Designing a minibinder against a Campylobacterales helix-turn-helix protein

The target was a helix-turn-helix domain-containing protein from Campylobacterales, possibly represented here by just one domain.

Target sequence: METFSKRWLSPNELEAEYGFSKSAQAKMRMSVSKCKIPFCKINSKYIRYDRAEIDQWIEKHKIVGSEL

Starting binder, 78 residues: MSDKELLKEAFRIIKEKAENGNPAAQKIYRDVKEIYDLIMAGNKEMASMLASSLFDDVEESGDKDLKKALEIILKYAN

A model of the two together, with the target as the first chain:
């Protein structure tokens, strides 16, 4: 039973918890993406995601009410 | 060695390690094949973005040849 949420997620952890494949993450990190996922890049190698920013980013894409 | 020859060698190393049972190489191999296809299709930015997702796996493996191979791929795709 989990009682904590880890703040800084690796690409493996984002895939396991949020369901975005490595390929989908890469597409969303591209400079031309209209739905650019927030991420950090350390030493041009390591990708880290802030859980709170990911949750907010998902909420920005919520579709409500009048879309029908 | 030319940049293309270095790239070919890097992919060959990862493929051979996966075929020989290296756990980290086996785990990333599907993504490495996608990176190869992206580079051959001219989509180096996407190849770079996908390769960046894999560094934790090669670092945790402790395999210096696997790490160097992925670094060569990332440098080529940047």
């Amino acid at each position: 039973m989990e009682t904590f949420s880890k703040r800084w997620l690796s690409p493996n952890e984002l895939e396991a918890e949020y369901g975005f494949s490595k390929s989908a993450q890469a597409k969303m990190r591209m400079s031309v993406s209209k739905c650019k996922i927030p991420f950090c890049k350390i030493n041009s190698k390591y990708i880290r995601y802030d859980r709170a920013e990911i949750d907010q980013w998902i909420e920005k894409h919520k579709i409500v009410g009048s879309e029908l | 060695m030319s940049d293309k020859e270095l790239l070919k060698e890097a992919f060959r190393i990862i493929k051979e390690k996966a075929e020989n049972g290296n756990p980290a190489a086996q785990k990333i191999y599907r993504d490495v094949k996608e990176i190869y296809d992206l580079i051959m299709a001219g989509n180096k930015e996407m190849a770079s973005m996908l390769a960046s997702s894999l560094f934790d796996d090669v670092e945790e493996s402790g395999d210096k040849d696997l790490k160097k191979a992925l670094e060569i791929i990332l440098k080529y795709a940047n």

The site took in target helices (Pro11, Asn12, Lys22, Ser23, Ala26, Lys27, Arg29), strands (Lys41, Lys45, Tyr46, Ile47, Arg48) and loops (Ser10, Met30, Ser31, Ser44). The binder faced it mainly with helix 3, flanked by helices 2 and 4. Binding was never measured; all structures and outcomes here were computed. Each mutant was made from, and compared with, the best design so far, called the template. All changes were in the binder.

With valine in place of Met46, on helix 3, we'd expect weaker binding than the template's. Methionine had lain against the target's Ser23, Ala26, Lys27 and Met30, whereas the shorter valine only grazed the last three. Binder Glu34 gained a salt bridge to target Lys27, but binder Glu45 lost its hydrogen bonds to target Ser31. The patch seemed to need a longer side chain, and methionine was kept.

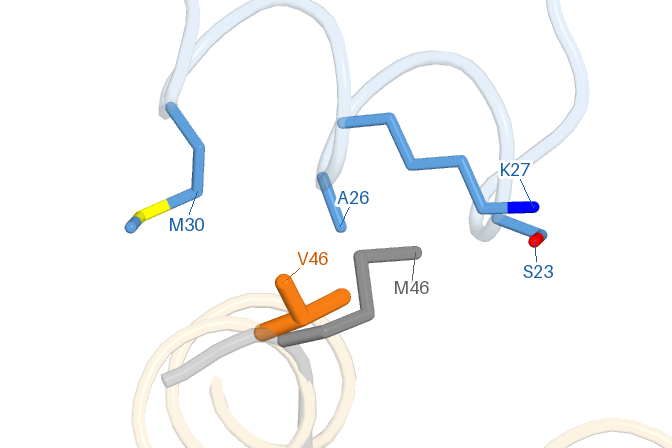
Valine (new, orange) in place of Met46 (old, gray), with target Ser23, Ala26, Lys27 and Met30 in blue. These views use one predicted model apiece and draw its polar contacts as dashes; the text counts only contacts that most of the models share.

A mutant with isoleucine in place of Ser53, lysine in place of Leu54 and isoleucine in place of Glu59 was predicted to underperform the template badly. It could not be placed reliably on the target and was dropped. The isoleucine side chains could not supply the hydrogen bonds from Ser53 to target Arg29 and from Glu59 to target Tyr46, and the lysine put a positive charge near target Lys22. Any of these could have contributed.

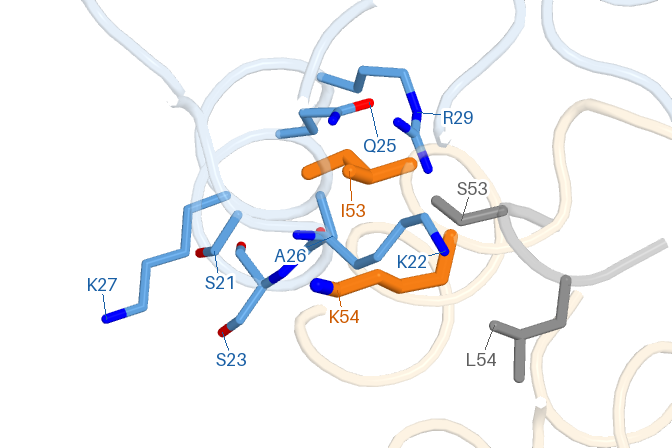
Isoleucine at 53 and lysine at 54, laid onto the template's pose near target Lys22, Ala26 and Arg29.

Given aspartate in place of Met46, predicted binding fell sharply, and no dependable complex emerged. A short, charged side chain was probably a poor cover for target Ala26 and Met30, even with Lys27 nearby. The template stayed.

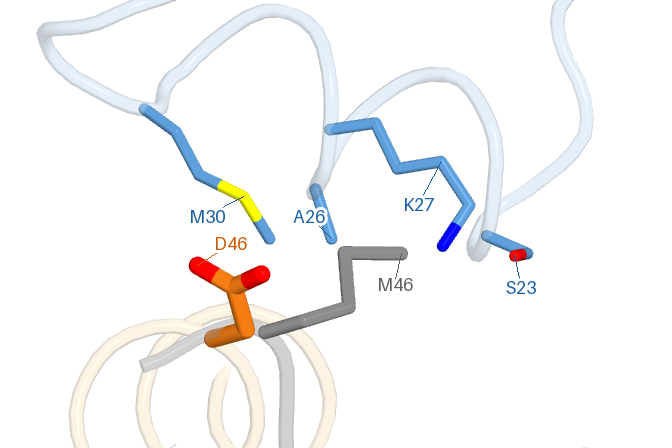
Aspartate in place of Met46, beside target Ser23, Ala26, Lys27 and Met30.

With proline in place of Glu34, glutamine in place of Glu45 and aspartate in place of Glu59, modelled binding was far weaker. The mutant's position was uncertain, and it was discarded. The three glutamates had hydrogen-bonded to target Ser23, Ser31 and Tyr46, respectively. Proline may also have distorted helix 2, though its effect was not isolated.

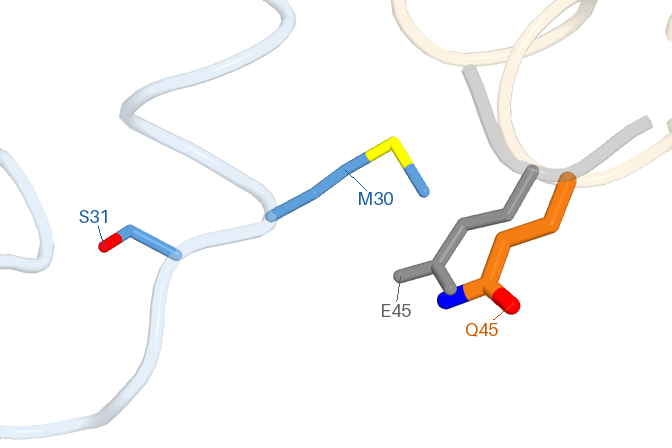
Glutamine in place of Glu45, beside target Met30 and Ser31.

Leucine in place of Glu45, phenylalanine in place of Met49 and serine in place of Asp57 were together predicted to reduce affinity greatly. No clear binding arrangement was found, and none was kept. Leucine could not replace the bonds to target Ser31, serine might have fallen short of Asp57's partner, target Asn12, and a rigid ring might have crowded target Ala26, Arg29 and Met30, where methionine had fitted.

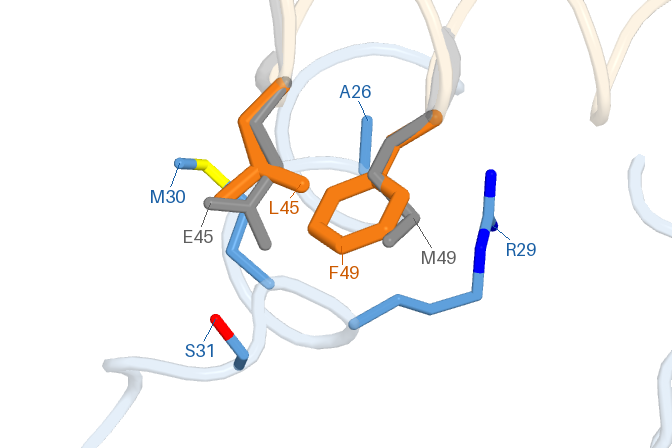
Phenylalanine at 49 and leucine at 45, laid onto the template's pose near target Ala26, Arg29, Met30 and Ser31.

For arginine in place of Glu34 and asparagine in place of Asp57, we'd expect much weaker binding. This mutant also lacked a credible placement and was set aside. Besides altering the hydrogen-bond partners of target Ser23 and Asn12, it removed two negative charges and added a positive one, plausibly a liability opposite so many lysines and arginines.

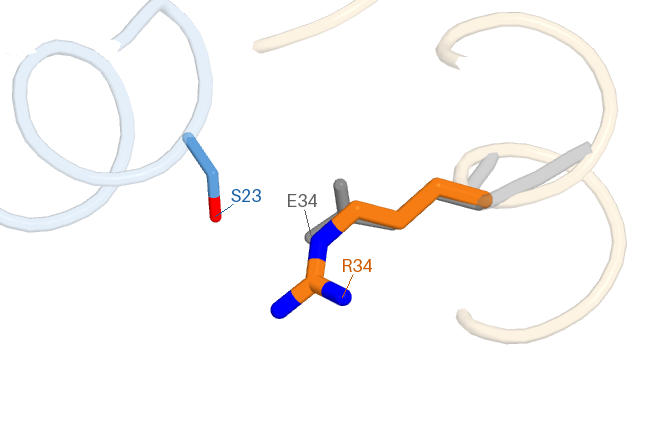
Arginine in place of Glu34, laid onto the template's pose near target Ser23.

Asparagine in place of Asp56 with tyrosine in place of Leu74 was predicted to fall far short of the template. Neutral asparagine could not keep the salt bridge to target Arg48, and tyrosine added bulk where helix 4 met target Lys45. Without a trustworthy structure, the two effects could not be separated. Both changes were dropped.

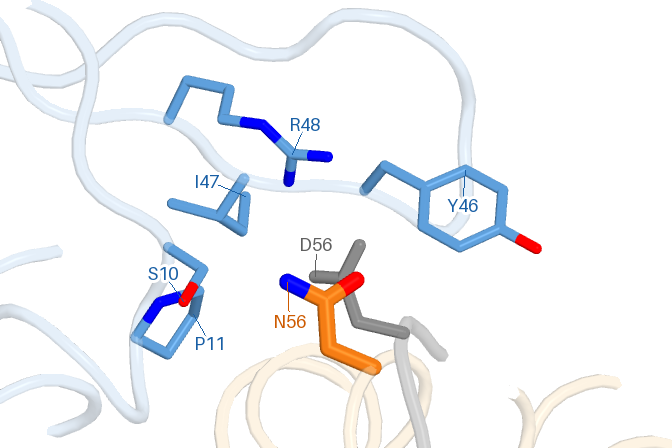
Asparagine in place of Asp56, near target Pro11, Tyr46, Ile47 and Arg48.

Given valine in place of Phe55, on helix 3, predicted binding rose. Valine rested on target Lys45 and Tyr46, as phenylalanine had. Binder Glu59 traded its hydrogen bond to Tyr46 for packing against both residues and a salt bridge to Lys45, while binder Glu71 lost its hold on that lysine. This rearrangement may have helped, but the contacts gave no clear reason for the gain. The mutant became the template.

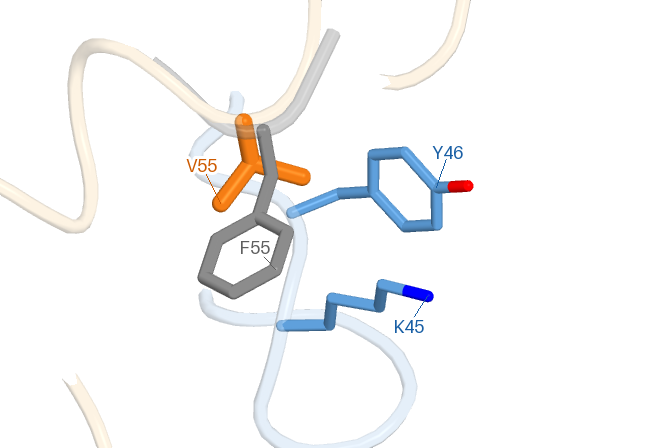
Valine in place of Phe55, beside target Lys45 and Tyr46.

With aspartate in place of Asn43 and tyrosine in place of both Met49 and Asp56, modelled binding was far weaker, and the mutant's placement was unreliable. Asn43, in a loop, had only brushed target Met30. Likelier causes were the loss of the charge facing target Arg48 or the bulky ring beside target Arg29. The template was retained.

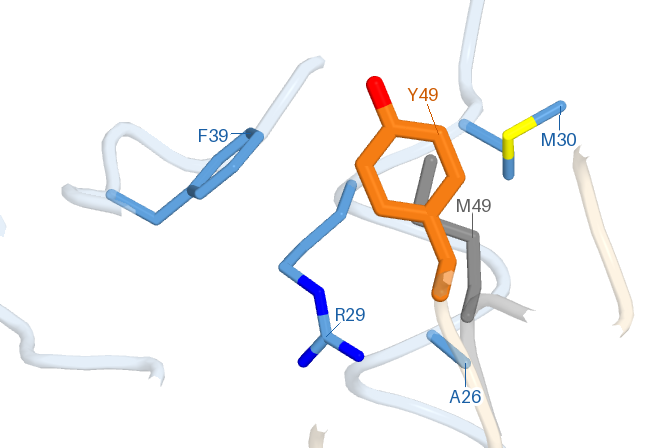
Tyrosine in place of Met49, near target Ala26, Arg29, Met30 and Phe39.

Phenylalanine in place of Met46 and glutamate in place of Met49 were jointly predicted to enhance affinity. The ring took over methionine's packing on target Ala26, Lys27 and Met30. Glu49 gave up contact with Met30, kept the packing on Ala26 and Arg29 and the backbone hydrogen bond to Arg29, and added salt bridges to target Arg29 and Lys41. Each side chain appeared to suit its surroundings, although their shares of the gain were unknown. Both entered the template.

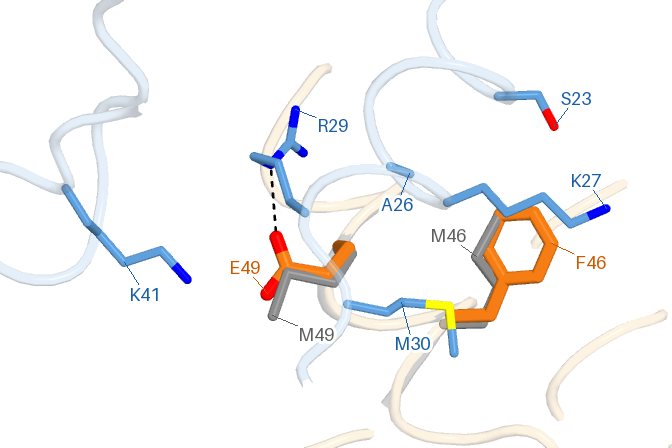
Glutamate at 49 and phenylalanine at 46, with target Ala26, Lys27, Arg29, Met30 and Lys41.

For isoleucine in place of Glu45, on helix 3, we'd expect weaker binding. Isoleucine still lay against target Met30, but the hydrogen bonds to the side chain and backbone of target Ser31 were gone, and binder Glu49 shifted its packing from Arg29 to Met30. Nonpolar contact alone was apparently insufficient, so glutamate stayed.

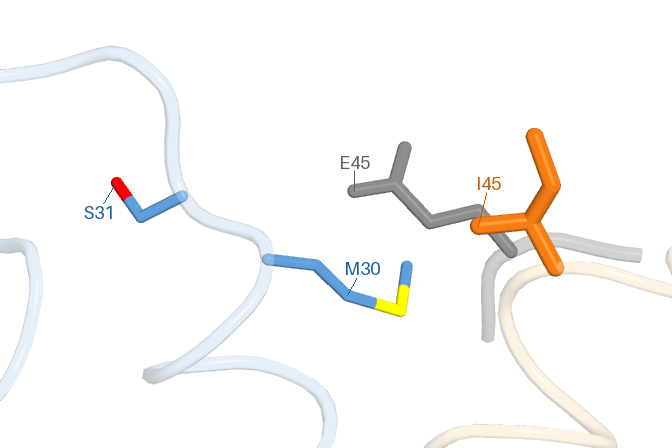
Isoleucine in place of Glu45, beside target Met30 and Ser31.

Tyrosine in place of Glu45 was predicted to underperform the template. Despite its hydroxyl, it made no bond to target Ser31, and it hardly reached Met30. Binder Glu49 shifted as before, and a new contact between binder Leu50 and target Ser23 did not appear to compensate. The change was dropped.

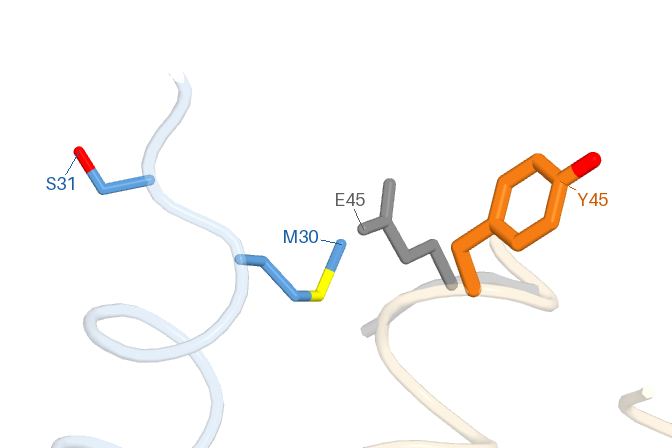
Tyrosine in place of Glu45, beside target Met30 and Ser31.

Given serine in place of Glu34 and threonine in place of Ser53, predicted binding declined. The shorter residue at 34 no longer reached target Ser23. Threonine preserved serine's packing on target Pro11 and Lys22 and its hydrogen bond to Arg29, yet binder Glu45 lost its bonds to Ser31 and Glu49 again shifted its packing. Either change might have nudged helix 3, and neither was kept.

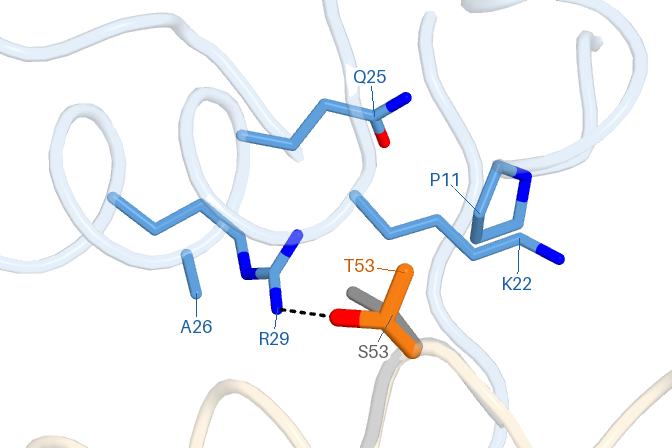
Threonine in place of Ser53, near target Pro11, Lys22, Ala26 and Arg29.

With isoleucine in place of Val32, tryptophan in place of Val55 and aspartate in place of Lys75, modelled binding was stronger. Tryptophan lay against target Lys45 and Tyr46, as valine had, while binder Glu59 lost its salt bridge to Lys45. Positions 32 and 75, on helices 2 and 4, had no lasting target contact before or after. The broad ring, internal packing or a more negative overall charge could each have helped. All three changes entered the template.

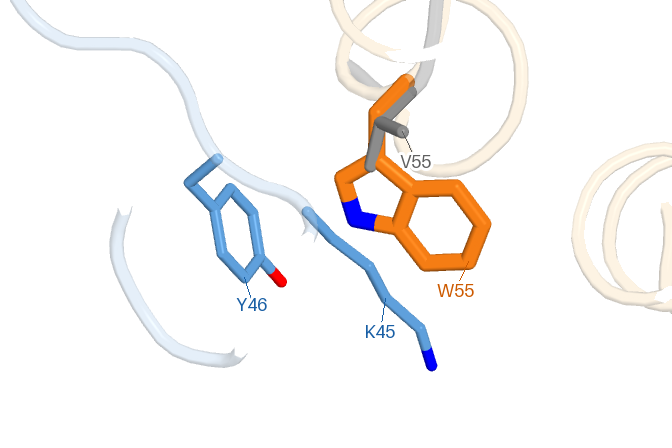
Tryptophan in place of Val55, beside target Lys45 and Tyr46.

Glutamate in place of Phe46, methionine in place of Glu49 and phenylalanine in place of Leu50 were together predicted to reduce affinity greatly. Glu46 formed a salt bridge to target Lys27 but left Ala26, and Met49 regained Met30 while forfeiting the salt bridges to Arg29 and Lys41. Phe50 added target Ser23 to leucine's contacts with Lys22 and Ala26, and binder Glu59 lost its hydrogen bond to Tyr46. The results suggested that where the acid sat mattered. The template stayed.

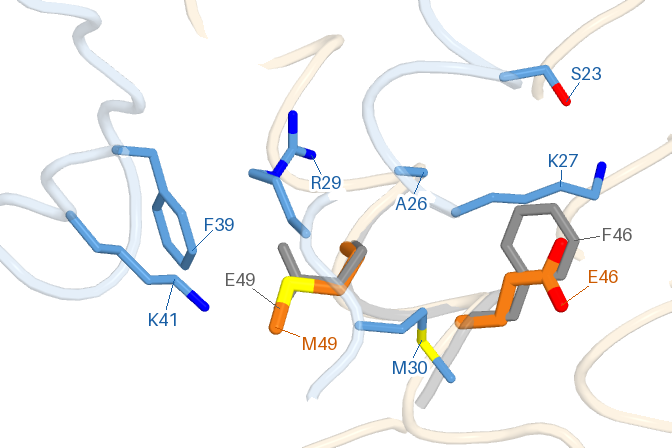
Methionine at 49 and glutamate at 46, with target Ala26, Lys27, Arg29, Met30 and Lys41.

For aspartate in place of Glu49, we'd expect much weaker binding. One carbon shorter, it kept the contacts with target Ala26 and Arg29 but lost the salt bridge to Lys41, which hydrogen-bonded to binder Ser52 instead. Binder Glu45 also lost its bonds to target Ser31. Reach seemed to matter as well as charge, and glutamate was retained.

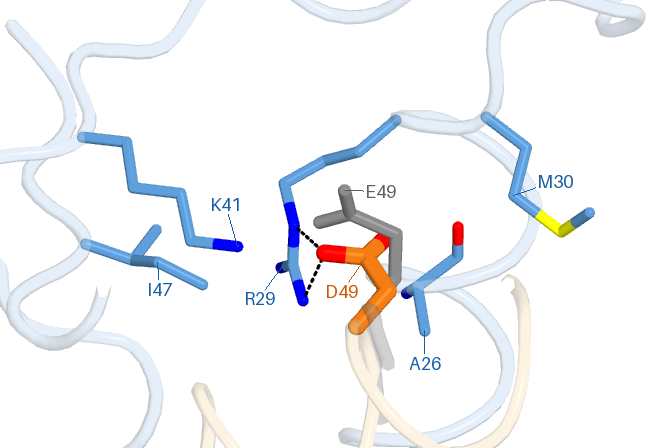
Aspartate in place of Glu49, near target Ala26, Arg29 and Lys41.

The best design overall carried Ile32, Phe46, Glu49, Trp55 and Asp75. It was predicted to bind far better than the starting binder, with a confidently modelled interface.

Final sequence: MSDKELLKEAFRIIKEKAENGNPAAQKIYRDIKEIYDLIMAGNKEFASELASSLWDDVEESGDKDLKKALEIILDYAN

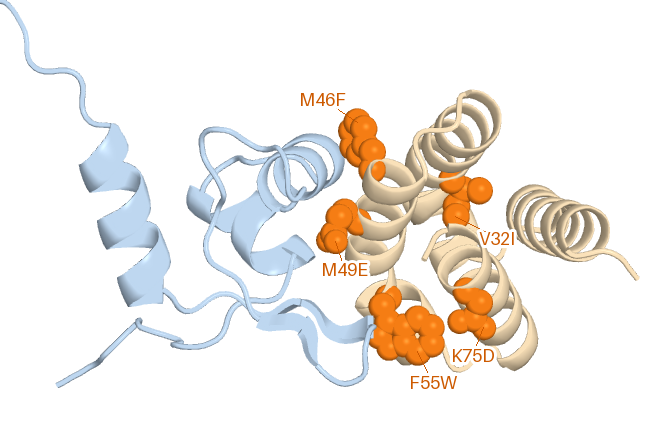
The final complex, with the target pale blue, the binder pale orange and side chains differing from the start as orange spheres.

The predictions favored a binder whose helix 3 combined nonpolar packing with well-placed acids. Binder position 46 did best with a large nonpolar side chain over target Ala26, Lys27 and Met30. Position 49 favored glutamate, long enough to reach both Arg29 and Lys41, and position 45 favored glutamate bonded to Ser31. Position 55, against target Lys45 and Tyr46, accommodated either valine or tryptophan, so size alone was no guide.

The best design also kept Ser53 bonded to target Arg29, Asp56 paired with Arg48, Asp57 with Asn12 and Lys22, Glu34 with Ser23, Glu59 with Tyr46 and Glu71 with Lys45. These positions were changed only in combinations, or not at all, so their individual importance was less certain. The predictions argued against short or acidic residues at 46, isoleucine or tyrosine at 45, aspartate at 49 and, more tentatively, rings at 49 or the removal of acids facing this basic surface.